Researcher: The target is a bacterial L,D-TPase catalytic domain-containing protein.

Target sequence: MKLLRLCLLLVAIAGPVQLRAQGQPWLLVDTHSATLSVIQDGRVRVRFGDIAIGRGGVTRLRVRDDDATPLGTFHIAWINNHSPFHRFFGLDYPNPTYAWRAFDHNLIGPDTLRRILRGVRDQDHPPQDTPLGGDLGIHGLGDANPWIHRHLNWTRGCIALTNRQIDTLSPWVHIGTTVVVR

Starting minibinder: MSKLSPEELRKKFKEYQEKFFKAEQKYRKYVNENIGKGLTEEDFQKAYERYLRELDKIKRNFLEEVL

Predicted complex (target, then binder):
Amino acid sequence: MKLLRLCLLLVAIAGPVQLRAQGQPWLLVDTHSATLSVIQDGRVRVRFGDIAIGRGGVTRLRVRDDDATPLGTFHIAWINNHSPFHRFFGLDYPNPTYAWRAFDHNLIGPDTLRRILRGVRDQDHPPQDTPLGGDLGIHGLGDANPWIHRHLNWTRGCIALTNRQIDTLSPWVHIGTTVVVR
Amino acid sequence: MSKLSPEELRKKFKEYQEKFFKAEQKYRKYVNENIGKGLTEEDFQKAYERYLRELDKIKRNFLEEVL
Repeated sequence: MKLLRLCLLLVAIAGPVQLRAQGQPWLLVDTHSATLSVIQDGRVRVRFGDIAIGRGGVTRLRVRDDDATPLGTFHIAWINNHSPFHRFFGLDYPNPTYAWRAFDHNLIGPDTLRRILRGVRDQDHPPQDTPLGGDLGIHGLGDANPWIHRHLNWTRGCIALTNRQIDTLSPWVHIGTTVVVR
Repeated sequence: MSKLSPEELRKKFKEYQEKFFKAEQKYRKYVNENIGKGLTEEDFQKAYERYLRELDKIKRNFLEEVL
């Protein structure tokens, strides 16, 4: 008769652990809804609407001058806070997936492929001057027409925000920040 | 340095693509098994973050194999 009950004390102390962000923030560019979200520890911290992408639409195989925004997973490889577009956050495009697709399609040779892969491995920054093009990123408007931005995909493949939006985004972004373009 | 032939590079790339596909299937399986079981959007996004880290590890290992 009578089981000895050991009542465990409830977890009493819930500190505001949410204020100590442990995960790196990452960016989700949703080309269907035209949004860019900052996500950290599974939560949307900021979301911007009315982004613009390349006038060539989206692609999974890109070459220089096709004006298309590449779908996939990238990282911020450089930051220019004195850009003609106000701020520019450069992507590590071409990434290994894009380099291999181009190689598979005979658009680049093995030496160009290795040059891209070495740039990614050694500097987290592939060459920007291959037949795949480069200089893709997330940027503001600079002096570009805001009406055009709201109504058209107008870039050569970059992801455009307003100047205010990219200023709000800037504190979340560092070299290595993951960018998913879907 | 010894260079892989174009055929050897394509073989290594196919292995890399298979690892990416398997990582994606693992994430999709997690979502399918847990949808409707009280997990939040936040829980699914955290699982996505783990998946992204796995992809990065697969990329790094691949680069060491071919360079």

Modeller: Every structure here, and every gain, loss or lack of change, is computed rather than measured.

Researcher: Binder E49 lies against target W26 and D41, hydrogen-bonding to W26 and the backbone of D41 and G42. Should we expect E49K to improve the binder?

Modeller: No, expect a decline. The mutant has no reliable pose. Lysine would relieve the like-charge pairing with target D41, but probably cannot replace glutamate's hydrogen bonds.

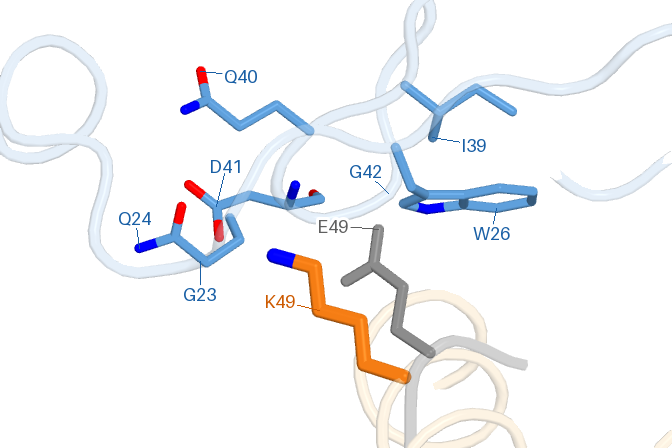
E49K overlaid on the earlier pose, with the old side chain gray, the new one orange, and target residues including W26, D41 and G42 blue. Only one of the repeated predictions is pictured each time, with dashes for its possible hydrogen bonds; the discussion ignores those that don't recur across predictions.

Researcher: Binder R10 contacts target F103, D104 and N106, E64 grazes R121, and L67 rests on L117, R118 and R121. How would R10M/E64R/L67Y change engagement?

Modeller: It is predicted to weaken engagement. The binder's placement is uncertain, and this mutant cannot separate the swaps' effects.

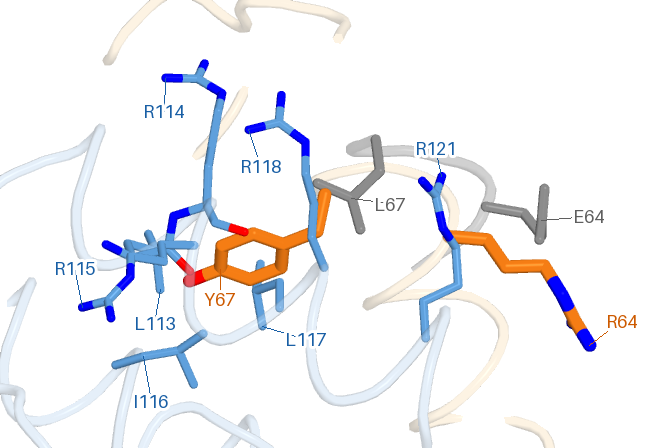
L67Y and E64R overlaid on the earlier pose, beside target L117, R118 and R121.

Researcher: Is L67Y alone, replacing that same leucine, likely to hurt?

Modeller: Yes, a large loss is predicted, with no dependable pose. Tyrosine may be too bulky against target L117 and the neighbouring arginines.

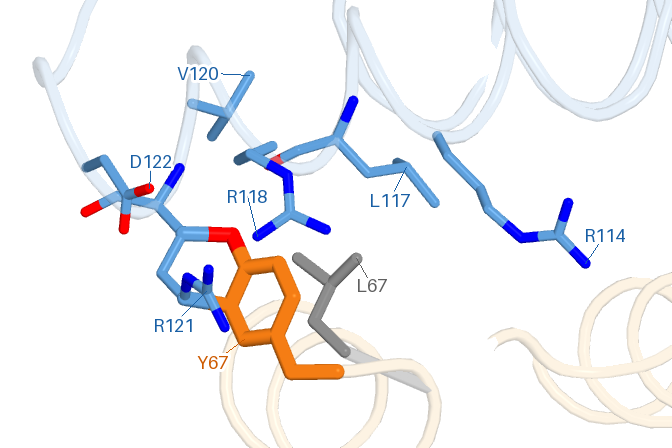
L67Y beside target L117, R118 and R121.

Researcher: Binder K46 touches target D41, while F62 brushes target L117 on the patch that binder L67 covers. Predict the effect of K46G/F62L/L67E on complex formation.

Modeller: It is predicted to be strongly disfavoured, and the new contacts are unresolved. Losing the terminal leucine's hydrophobic packing may contribute, as may a helix-loosening glycine.

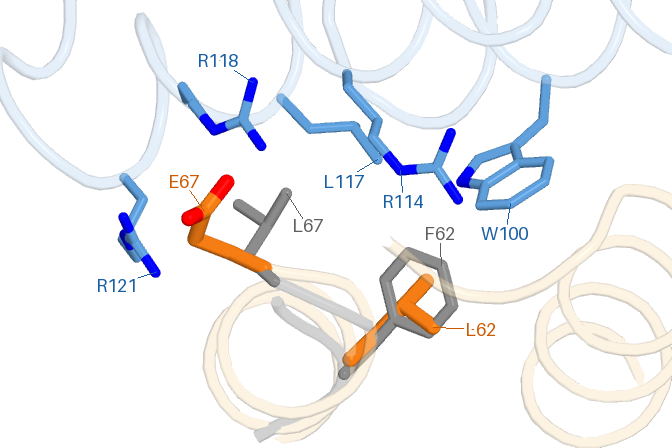
L67E and F62L overlaid on the earlier pose, near target W100, L117 and R121.

Researcher: Binder Q17, in the first helix, has no lasting target contact. With Q17F, would binding get stronger?

Modeller: Yes, predicted binding strengthens, making this the template for further swaps. F17 settles against target T97 and W100, probably burying nonpolar surface that glutamine leaves exposed. Binder R10 also reaches W100, while binder L9 leaves target F103.

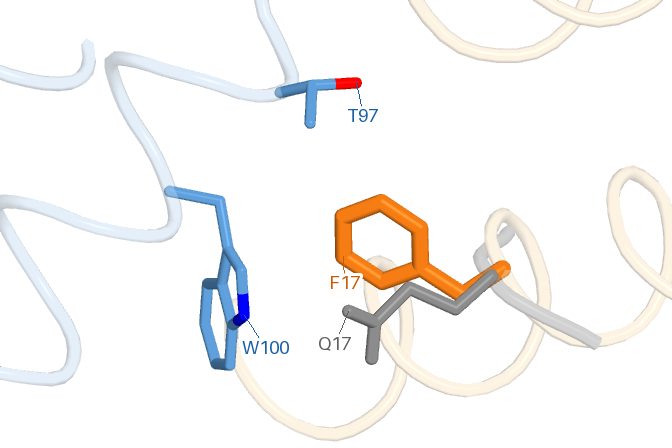
Q17F beside target T97 and W100.

Researcher: Binder K22, on the same helix, also lacks a steady contact. Should we expect improvement from K22E?

Modeller: Yes, improvement is expected, and the template takes this swap. E22 makes no steady contact either, so the contacts don't explain the gain.

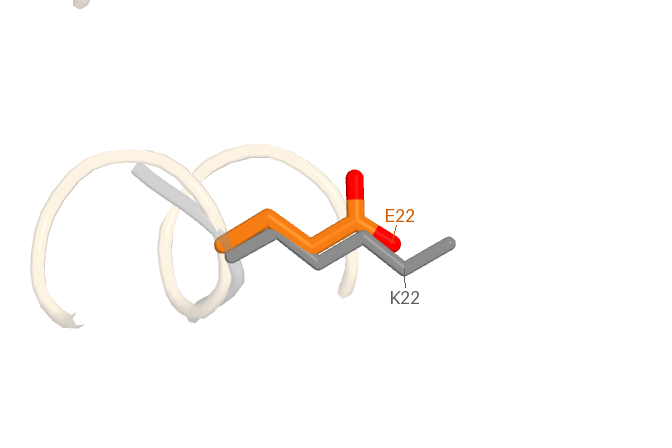
K22E, with no target residue close enough to draw.

Researcher: Binder P6 touches target P110, R10 meets W100 and D104, and L52 sits on W26 and V180. How would P6E/R10L/L52Y change engagement?

Modeller: Modelled engagement weakens sharply, and no convincing pose emerges. Tyrosine might crowd target W26, and leucine cannot form a salt bridge with D104, but neither effect is isolated.

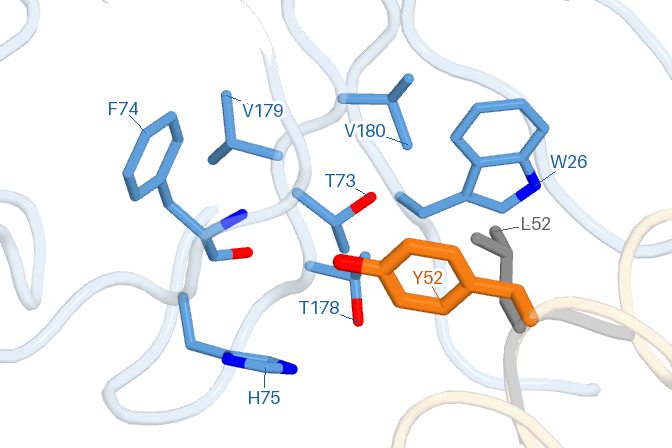
L52Y overlaid on the earlier pose, near target W26, T178 and V180.

Researcher: Binder K11 has no stable contact, while Q45 and Y48, in the second helix, touch target G42 and W26 respectively. Is K11E/Q45N/Y48F likely to hurt?

Modeller: No, it is predicted to help greatly, and becomes the template. N45 touches target I39 and G42, hydrogen-bonding to the latter's backbone, and F48 covers W26 and V180. E11 has no steady partner. Binder E41 gains a salt bridge to target R47 and F62 settles on L117, though E49 loses its bond to D41's backbone. A shorter amide and a less polar ring may fit more snugly, but the credit can't be divided.

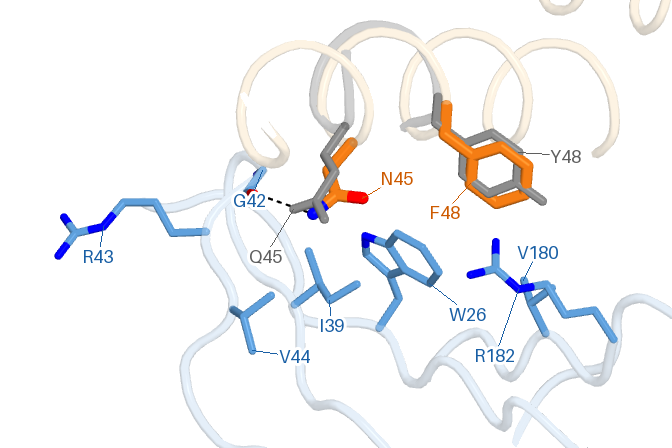
Q45N and Y48F among target W26, I39, G42 and V180.

Researcher: Binder E41 now pairs with target R47. Predict the effect of E41R on complex formation.

Modeller: It is predicted to be essentially unaffected, so the template stays. R41 faces R47's like charge, and binder N45 and F48 lose target I39 and V180, while binder R10 pairs with target D104. The bridge to R47 seems dispensable.

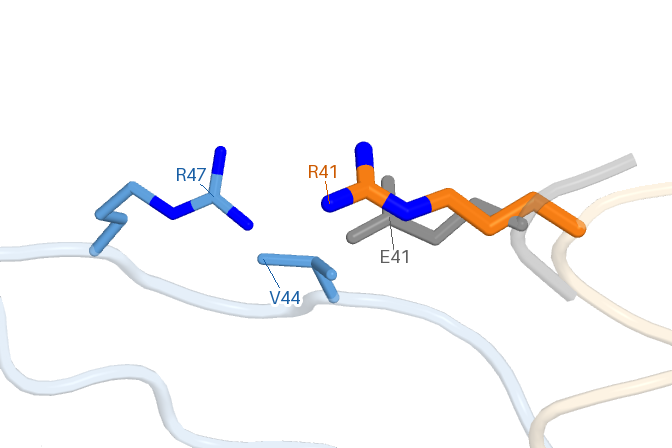
E41R near target V44 and R47.

Researcher: Binder F17 covers target T97 and W100, E41 pairs with R47, and N45 holds I39 and G42. With F17L/E41S/N45A, would binding get stronger?

Modeller: No, it is expected to weaken greatly. L17 keeps only target W100, S41 just skims G42, and A45 touches G42 without a hydrogen bond. Reduced packing and the missing bond plausibly add up.

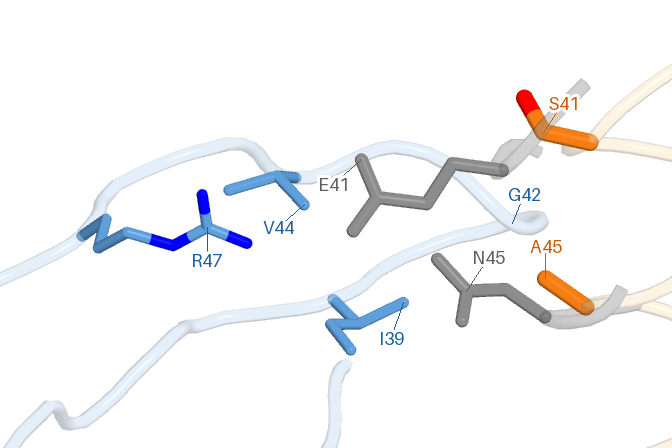
N45A and E41S near target I39, G42 and R47.

Researcher: Binder L4's backbone bonds to target R114, F13 nestles among P96, W100, L113 and L117, and N45 bonds to G42. Should we expect L4Y/F13Y/N45S to improve things?

Modeller: No, expect a steep decline. Y4 keeps the backbone bond, and Y13 trades packing against target P96 for a bond to its backbone. S45 loses target I39 and the G42 bond, and the R47 bridge disappears. Serine may be too short, or Y13's hydroxyl may suit its nonpolar surroundings poorly.

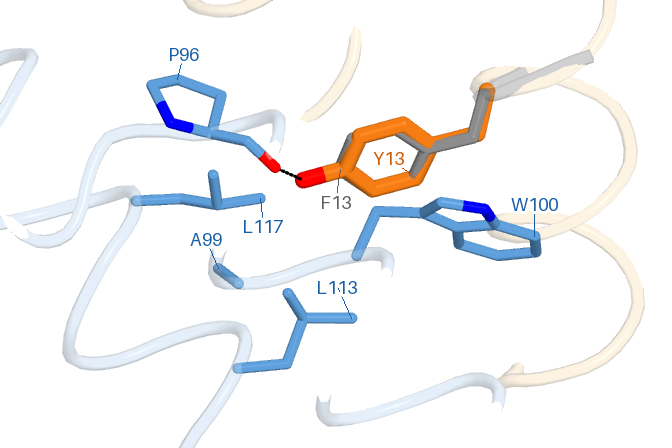
F13Y among target P96, W100, L113 and L117.

Researcher: Binder L4 and N45 make those same bonds, and P6 rests on target P110. How would L4E/P6W/N45S change engagement?

Modeller: Computed engagement is much weaker. W6 reaches target F103 as well as P110, but E4 lets go of R114, and S45 again lacks the G42 bond. Every mutant replacing N45 fares badly, which suggests it matters, though it never changes alone.

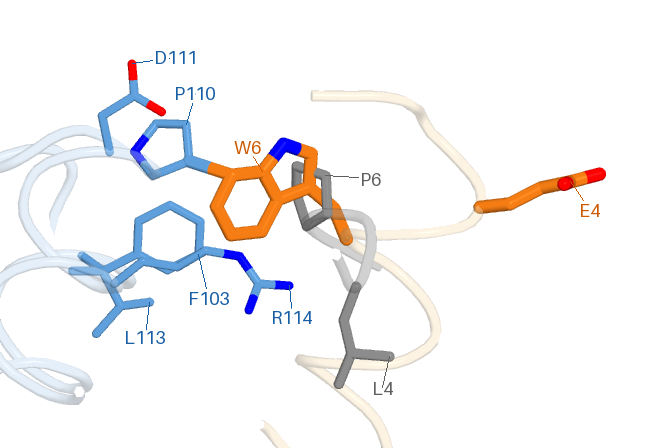
P6W and L4E near target F103, P110 and R114.

Researcher: Binder L4 bonds to target R114, K46 leans on D41, and E64 hardly reaches R121. Is L4Y/K46R/E64G likely to hurt?

Modeller: Yes, it is predicted to hurt. Y4 keeps its bond and R46 adds one to target D41's backbone, but G64 has no steady contact, and binder L9 and F62 lose target R114 and L117. Glycine may loosen the helix end, although the other swaps could contribute.

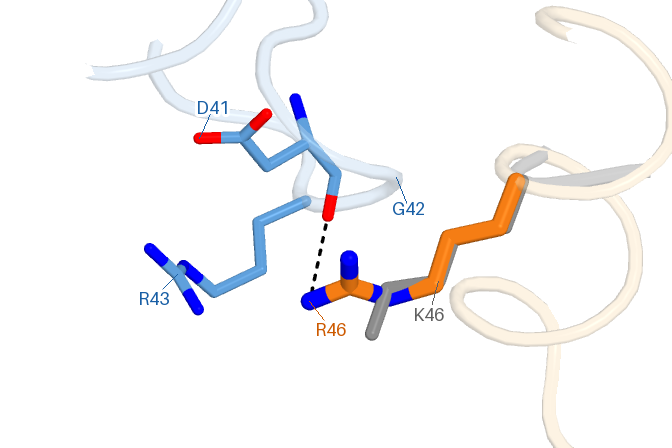
K46R beside target D41, G42 and R43.

Researcher: Binder K59 lies against target P96. Predict the effect of K59E on complex formation.

Modeller: No real change is predicted, and the template keeps lysine. E59 still lies against P96, suggesting that this contact depends on the side chain's carbon stem more than its charge.

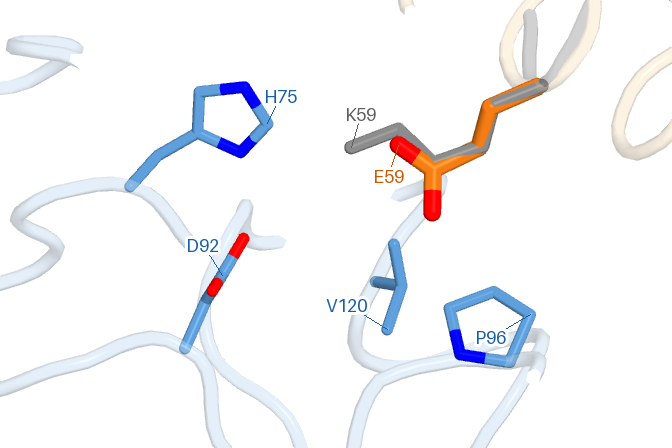
K59E near target H75, D92, P96 and V120.

Researcher: Binder D56 hydrogen-bonds to target H75. With D56E, would binding get stronger?

Modeller: No, predicted binding stays about the same, so the swap is not kept. E56 retains the bond and adds packing against H75. Either acid apparently reaches well enough.

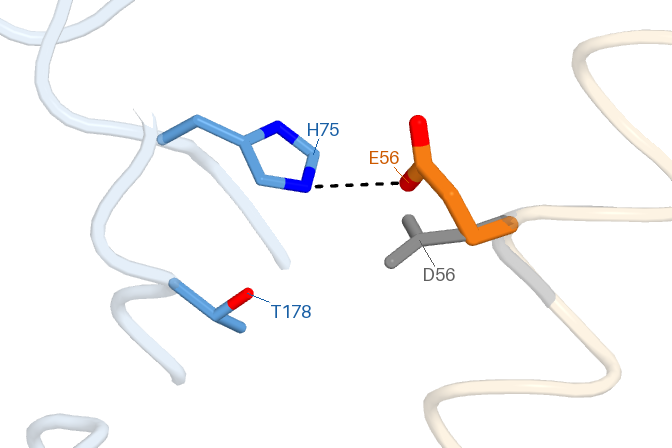
D56E beside target H75 and T178.

Researcher: Binder F17 sits on target T97 and W100. Should we expect F17G to improve the binder?

Modeller: No, expect a decline. G17 has no steady contact, binder F13 loses target P96, and binder D56 loses its bond to target H75. Removing the ring probably uncovers W100, and glycine may also soften the helix.

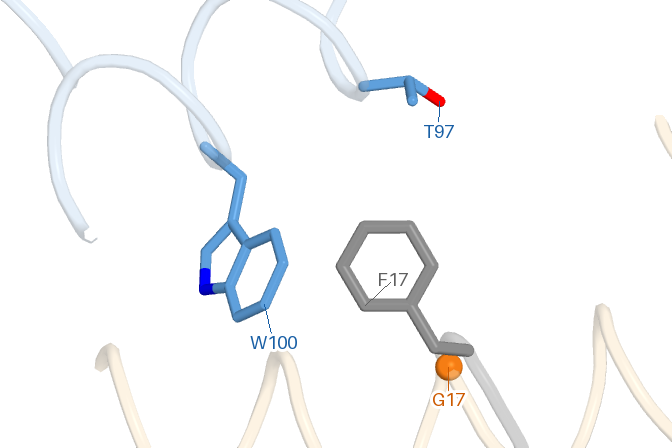
F17G beside target T97 and W100.

Researcher: Which design comes out best overall?

Modeller: The template carrying K11E/Q17F/K22E/Q45N/Y48F, which is predicted to be far better than the start and has a confidently modelled interface.

Its sequence: MSKLSPEELREKFKEYFEKFFEAEQKYRKYVNENIGKGLTEEDFNKAFERYLRELDKIKRNFLEEVL

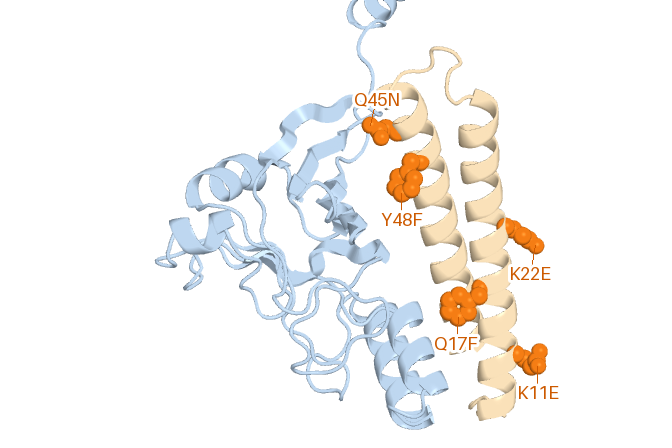
The whole final complex, with the target pale blue, the binder pale orange, and side chains that differ from the start as orange spheres.

Researcher: What does this target want from a binder?

Modeller: The predictions favour hydrophobic cover on two surfaces. On the target's helices, binder F13 and F17 meet W100, while F62, L63 and L67 gather around L117. Single swaps support an aromatic ring at binder position 17 and leucine over tyrosine at 67. On the target's strands, binder F48 and L52 cover W26 and V180.

Nearby, they favour hydrogen-bonding side chains, with binder N45 and E49 both reaching the backbone of target G42. Either charge is tolerated at binder positions 41 and 59, and glutamate is preferred to lysine at 22 for unclear reasons.

They disfavour lysine at binder position 49, tyrosine at 67 and glycine at 17. Small residues at 45, tyrosine at 13 or 52, and glycine in the second helix also look risky, but that evidence comes only from combined swaps.